User: The target is a polyketide dehydratase from Actinomycetes.

Target sequence: MFLRSMFAVSAEMGALSGHLPERGLIPGVILPGSHTMQAFAQSGVLLYQLSSAPLADDEATLVGTVKSRFLAPVVPGDQVVLDVRADRHSGRTFAFSAGVTVAGRPVAAFRGAMSRVRLDPAGARPW

Starting binder: REVELRLSLAEVFRIRVFADGEEIELDEEKPERDGGRLFHVVRLTPPDGARSIRVVLEVRDDR

Co-folded model of the target and the binder:
Amino acid sequence: MFLRSMFAVSAEMGALSGHLPERGLIPGVILPGSHTMQAFAQSGVLLYQLSSAPLADDEATLVGTVKSRFLAPVVPGDQVVLDVRADRHSGRTFAFSAGVTVAGRPVAAFRGAMSRVRLDPAGARPW
Amino acid sequence: REVELRLSLAEVFRIRVFADGEEIELDEEKPERDGGRLFHVVRLTPPDGARSIRVVLEVRDDR
């Protein structure tokens, strides 16, 4: 049984970058910070899945908060390194954080939390 | 037990993942289109008890 989680949230975040002409890139223009935040959230879900029991078919992870600092631009061709850590894993709540670097220079920092939730088939709603 | 992850980072060329300092081998498939968006589909077998990961993303100019 495959675990399927969270990436519906990240798919919506990815759509924000598509409003720019030519993939939103102007020479020297930054990768939007929303993409780095999306990478952080997806990396947190990955870390959670690497450290937790598999989700049931009626469960999902829901990222509830993200605090972010954007420190420097990311441009095409950069190699972005996210160092993601589990800060707290208590019950159904998972707190995680990341430093983000390019060539050793900080470009962003994130803190976030997610919850393991059971979907209500009759009443589930998107945020 | 195998985990399937769909990573919707269209500008990303390559993904590498390290758990507690050891690289996880990824069974990465060709990107799939879903709703006009590209997904990197990654399959892996989770190691037990990872407390940290490093994710390395190569950003490309997709022109």

Every structure here, and every gain, loss or lack of change, is a computed estimate rather than a measurement.

What does the binder variant L9→M/L57→E do?

Model: Binder L9 has no steady contact, while L57 pairs its backbone with target V80 and rests against L82. The variant ranks worse, so the starting design remains the parent. No reliable pose emerges, but a charge plausibly suits the hydrophobic surroundings of position 57 poorly.

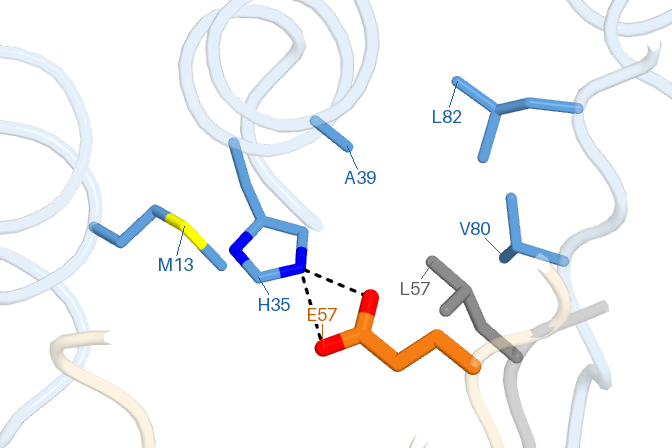
L57→E, with the old side chain gray, the new one orange, and target residues including V80 and L82 blue. Only one of the repeated predictions is pictured each time, with dashes for its possible hydrogen bonds; some don't hold up in repeat predictions, and the text doesn't count them.

User: What about R1→A/D62→Y?

Model: Both are loop residues: R1 lies against target P54, and D62 grazes target R23. The ranking is about level, and the parent stays. A1 has no steady contact and Y62 only brushes target P76, so neither position seems decisive here.

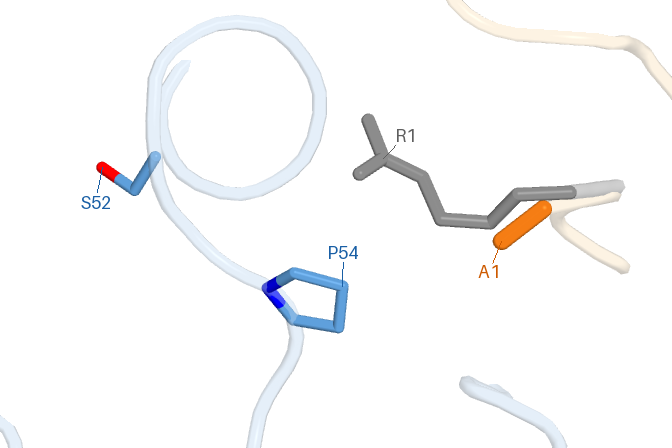
R1→A beside target S52 and P54.

User: And R54→D/V55→L, in the fifth strand?

Model: R54 touches target V81 and forms a salt bridge with D83, while V55 meets target L82 through packing and a backbone hydrogen bond. This pair is inferior by the score and is dropped. Its pose is uncertain, though D54 may repel target D83 and leucine may crowd the interface.

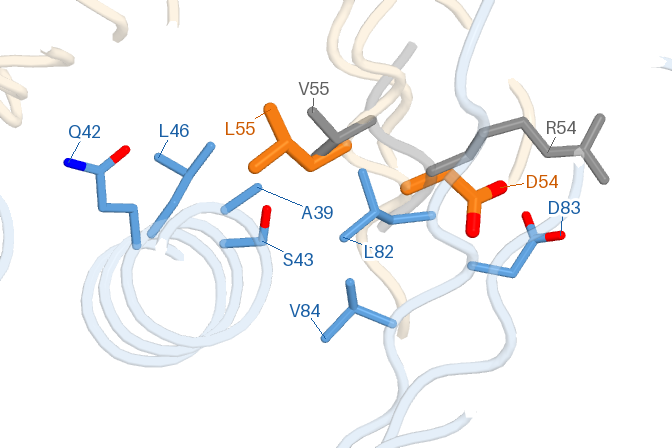
R54→D/V55→L laid onto the parent's pose, near target S43, L82 and D83.

User: How does G49→L/V59→N fare?

Model: Loop residue G49 grazes target L50. V59 contacts target L31 and makes backbone hydrogen bonds to G77 and D78. The variant ranks about the same and is not kept. L49 reaches target S51, while N59 merely rests on target G77, so a gain may offset a loss.

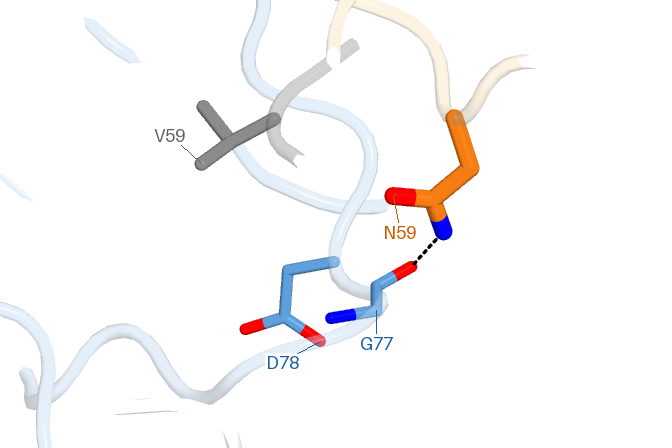
V59→N near target G77 and D78, with the parent laid onto the new pose.

User: What happens with E2→I/I53→V?

Model: Loop residue E2 skims target M1, F2 and L3. I53 sits against target S43, L46, L47 and V84, pairing backbones with V84. The variant ranks far better and becomes the parent. The pose shifts: V53 keeps target L47 and V84, binder L7 gains target Q38 and A39, and binder S8 gains a backbone hydrogen bond to Q38. I2 only brushes target F2, so the benefit may come from this reseating, with neither substitution isolated.

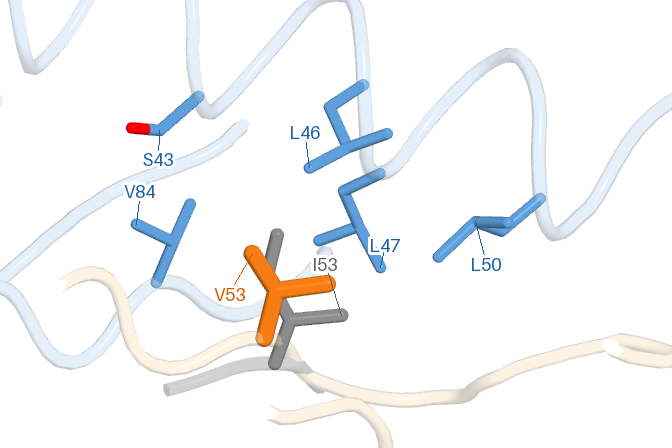
I53→V among target S43, L46, L47, L50 and V84.

User: What about L7→Y/A50→Y?

Model: L7, in the first strand, lies on target helix residues Q38, A39 and Q42. A50 touches target L50 and bonds to its backbone. The result is far inferior by the score, and the parent stands. Y7 loses target Q38 and Y50 loses the backbone bond, suggesting that one or both rings are too bulky.

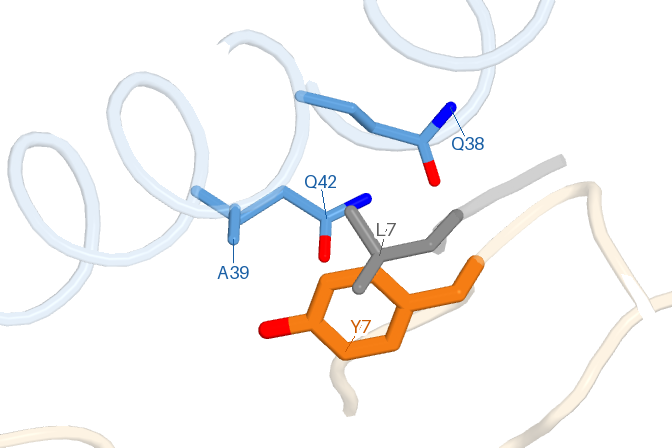
L7→Y against target Q38, A39 and Q42.

User: And I2→E/L9→I?

Model: I2 grazes target F2, and L9 leans on target H35. This variant ranks far worse and is discarded. I9 still touches H35, but the pose shifts, and binder L7 and S8 lose the helix contacts they had gained. Restoring glutamate may undo the reseating, although its faint contact with target M1 does not explain how.

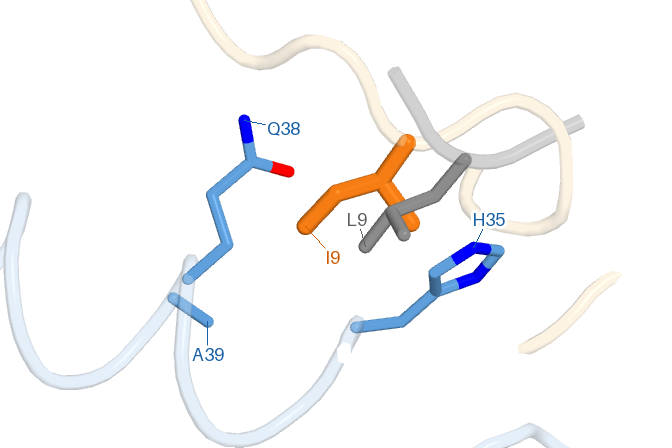
L9→I beside target H35, Q38 and A39.

User: What does A50→V/D61→P do?

Model: Both sit in loops, A50 touching and backbone-bonded to target L50, and D61 against target G77. The pair ranks better and is carried forward. V50 keeps the packing without the bond, and P61 skims target P76 and G77. Binder L9 gains target Q38, and binder V17 gains target L46. A larger hydrophobic side chain or a stiffer loop could be responsible.

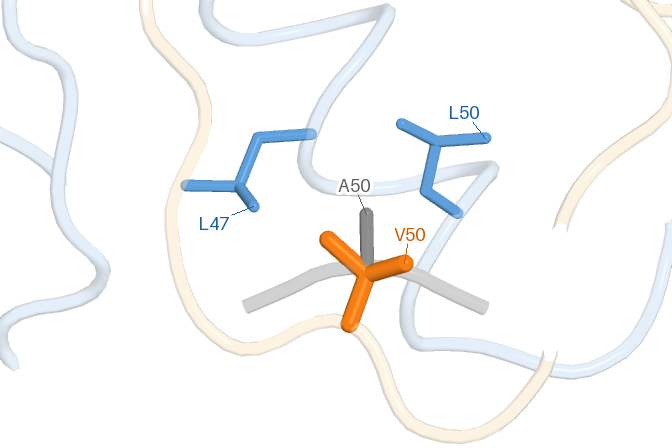
A50→V next to target L47 and L50.

User: How about R1→M/S8→Q?

Model: R1 hydrogen-bonds to the backbone of target Q49 and S52 and lies on P54. S8 has a backbone hydrogen bond to target Q38. The variant ranks worse, leaving the parent in place. Q8 keeps its bond, binder M1 retains only target P54, and binder L9 loses target Q38. These losses may matter, but contacts also form elsewhere, so the cause is unclear.

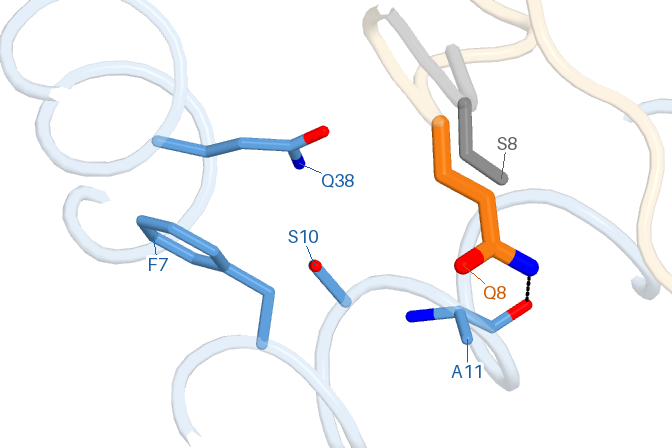
S8→Q near target F7, S10, A11 and Q38.

User: What comes of R43→I/V59→N?

Model: R43, in the fourth strand, has no steady contact. V59 pairs with the backbone of target G77 and D78 and rests on D78. By the score this is far inferior, and it is dropped. I43 stays out of contact, N59 loses both bonds, and the pose shifts, costing binder L5 and L7 helix contacts. Asparagine may anchor the strand poorly, but it was tolerated earlier, so the changed parent or R43→I may contribute.

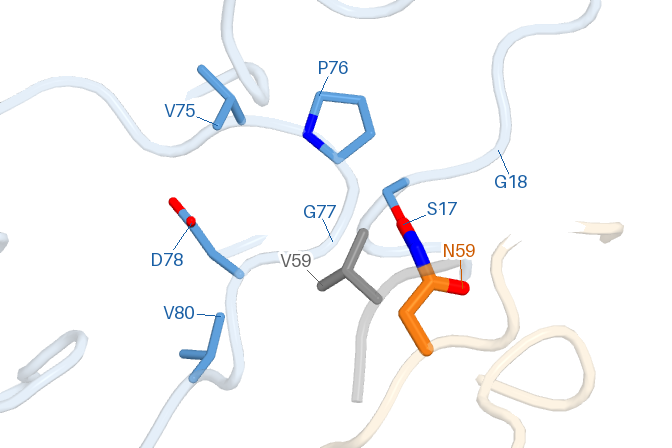
V59→N near target P76, G77, D78 and V80.

User: And P46→F/V50→G?

Model: Both loop residues press on target L50. The variant ranks far worse and is set aside. F46 reaches target L46 and L50, but G50 makes only glancing contacts, and binder V3 and L7 lose helix contacts. Replacing proline and introducing glycine may loosen a loop that positions the binder.

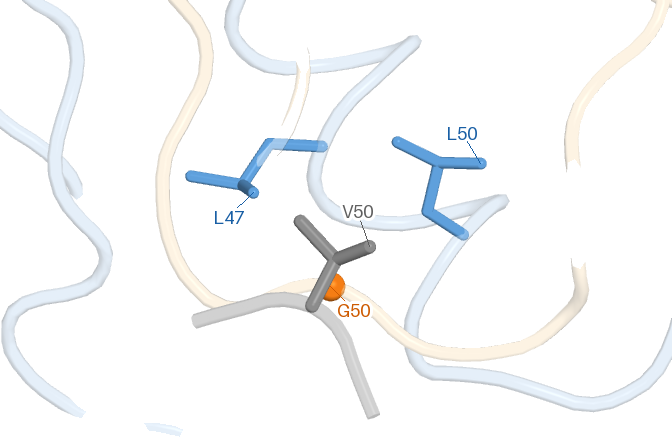
V50→G beside target L47 and L50.

User: What about E58→Q/V59→L?

Model: At the end of the fifth strand, E58 touches target Q79, while V59 bonds to the backbone of target G77 and D78. Superior by the score, this becomes the parent. Q58 hydrogen-bonds to target Q79 and the G77 backbone. L59 loses the G77 bond, keeps target D78 and reaches V80. Both the amide's hydrogen-bond donor and leucine's longer reach plausibly help.

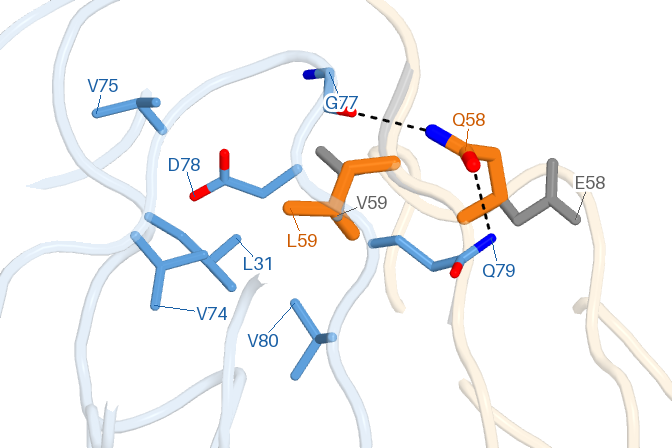
E58→Q/V59→L with target G77, D78, Q79 and V80.

User: How does R1→P/S8→G compare?

Model: R1 bonds to target Q49 and S52 and touches P54, and S8 has its backbone bond to target Q38. The ranking hardly moves, so the parent stays. G8 preserves its bond, while P1 keeps only target P54, suggesting that arginine's hydrogen bonds are dispensable.

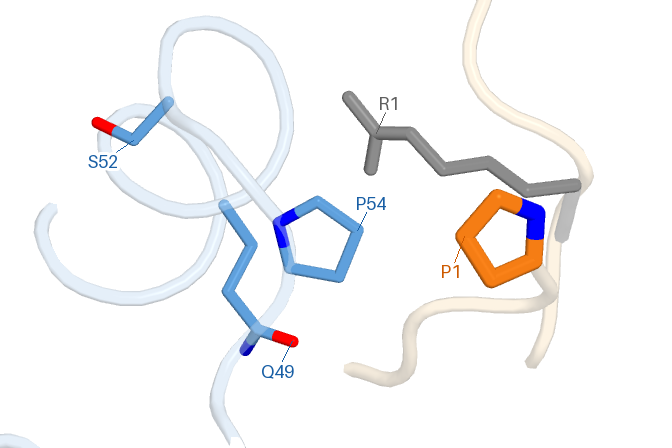
R1→P near target Q49, S52 and P54.

User: And V17→E/R60→K?

Model: V17, in the second strand, contacts target L46, and loop residue R60 pairs backbones with target G77. This ranks far worse and is not kept. The pose shifts, K60 has no steady contact, and binder L5, L7 and S8 lose helix contacts. E17 remains against target L46, where partly burying a charge is probably costly.

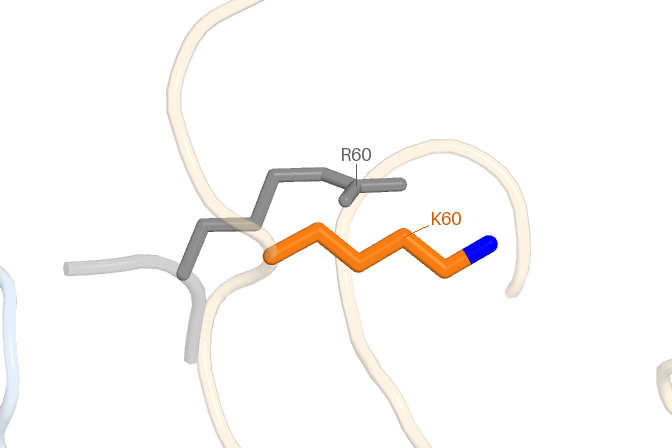
R60→K, with no target residue close enough to be drawn.

User: What does S8→G/D48→T do?

Model: S8 makes its backbone bond to target Q38, and loop residue D48 has no steady partner. The variant is about even with the parent, which stays. G8 keeps the bond and T48 remains free, so the serine side chain appears unnecessary.

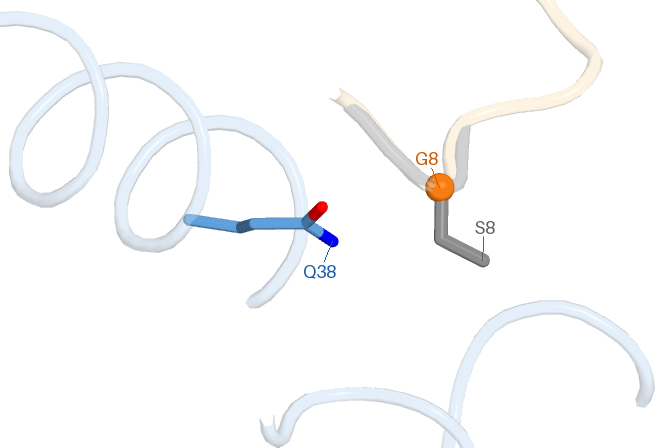
S8→G beside target Q38, with the parent laid onto the new pose.

User: What about V3→I/D62→I?

Model: V3, in the first strand, rests on target Q49, and D62 on target P76. The pair is inferior by the score and is dropped. I3 adds target L50 and I62 adds target V29, but binder L5 loses target L46. Extra bulk may disturb the neighboring packing.

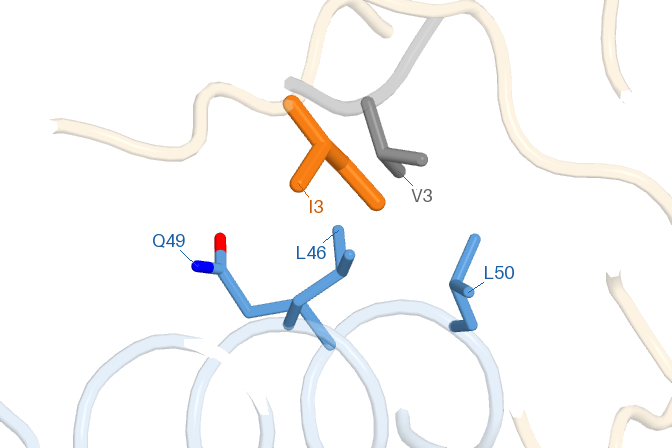
V3→I against target L46, Q49 and L50.

User: How does E4→T/L9→I fare?

Model: E4 skims target L46 and Q49, while L9 lies on target H35 and Q38. The rank is essentially unchanged, as is the parent. T4 brushes target Q49, and I9 holds both of leucine's contacts. That tolerance points to I2→E as the likelier cause of the large drop with I2→E/L9→I.

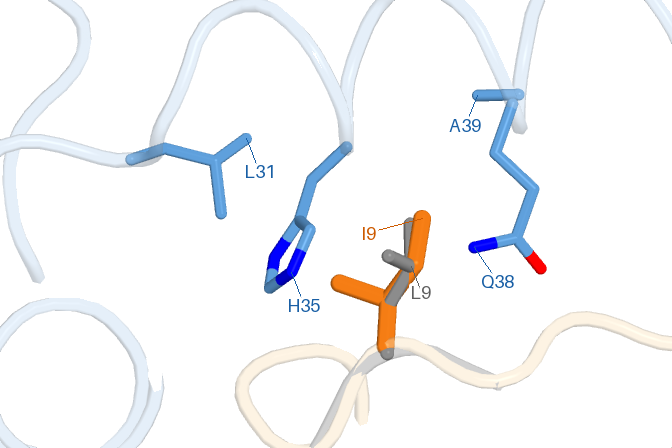
L9→I near target H35 and Q38, with the parent laid onto the new pose.

User: What happens with L57→Q/L59→F?

Model: In the fifth strand, L57 pairs backbones with target V80 and lies on L82, while L59 pairs with target D78 and touches D78 and V80. The variant ranks far worse, and the parent stands. Q57 keeps its contacts, and F59 adds target L31 and a backbone bond to G77, but binder L5, L7 and E11 each lose a contact. A polar amide against target L82 is probably unfavorable, and the ring may wedge the binder away from the helix.

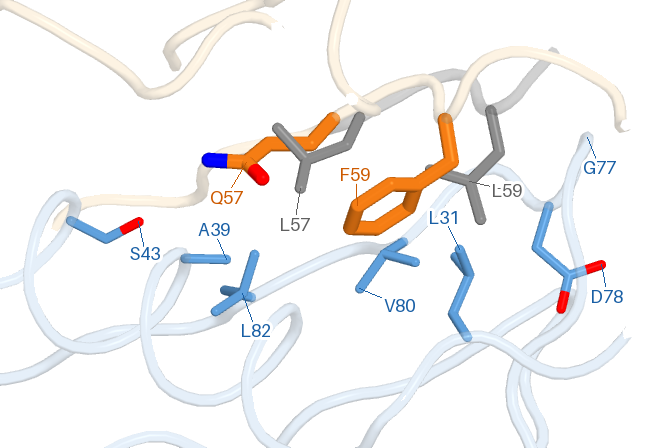
L57→Q/L59→F near target L31, G77, D78, V80 and L82.

User: And S52→Q/V53→I?

Model: Binder S52 touches target R85, and V53 contacts target L47 and V84, pairing backbones with V84. The variant ranks about the same and is not adopted. Those contacts persist, and I53 adds target L46. Either branched residue seems to fit, which suggests that E2→I matters more in the E2→I/I53→V gain.

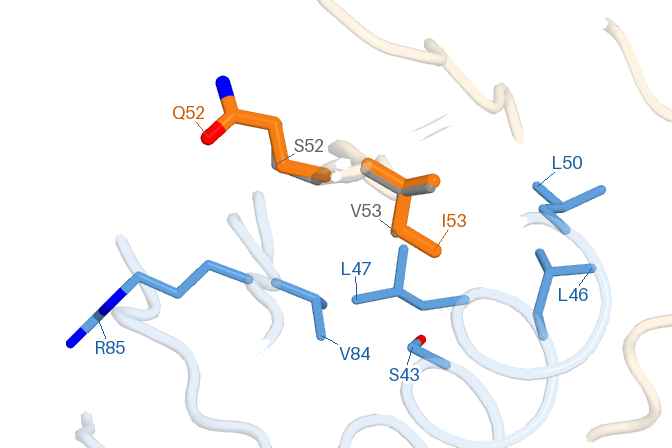
S52→Q/V53→I with target L46, L47, V84 and R85.

User: Which design is best overall, and what does this target want from a binder?

Model: The best design carries E2→I/A50→V/I53→V/E58→Q/V59→L/D61→P. It ranks far better than the start, and its interface is confidently predicted.

Final binder: RIVELRLSLAEVFRIRVFADGEEIELDEEKPERDGGRLFHVVRLTPPDGVRSVRVVLQLRPDR

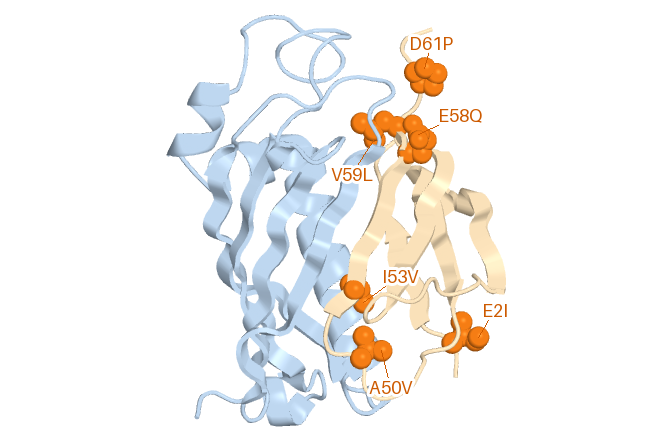
The final complex, with the target pale blue, the binder pale orange, and side chains that differ from the start as orange spheres.

The predictions favor a binder that extends the target's sheet, with binder residues 51 to 60 pairing along target G77 to A86. On that strand they favor aliphatic side chains at 53, 55, 57 and 59, with R54 opposite target D83 and Q58 bonding to target G77 and Q79.

They also favor compact hydrophobic residues over the target helix from H35 to L50: binder V3, L5, L7, V17, P46 and V50, with leucine or isoleucine at 9. Isoleucine appears preferable to glutamate at binder position 2, though its contacts do not explain why. Binder positions 4, 48 and 52 tolerate the polar substitutions tried, and 8 accepts glycine.

Because the substitutions come in pairs, what to avoid is an inference. The predictions lean against charged or polar side chains at binder 17 and 57, an acid at 54, tyrosine at 7 or 50, and a looser loop around 46 to 50. Every large drop comes with lost contacts between binder L5 or L7 and the target helix, so the favored designs hold that packing and the strand pairing together.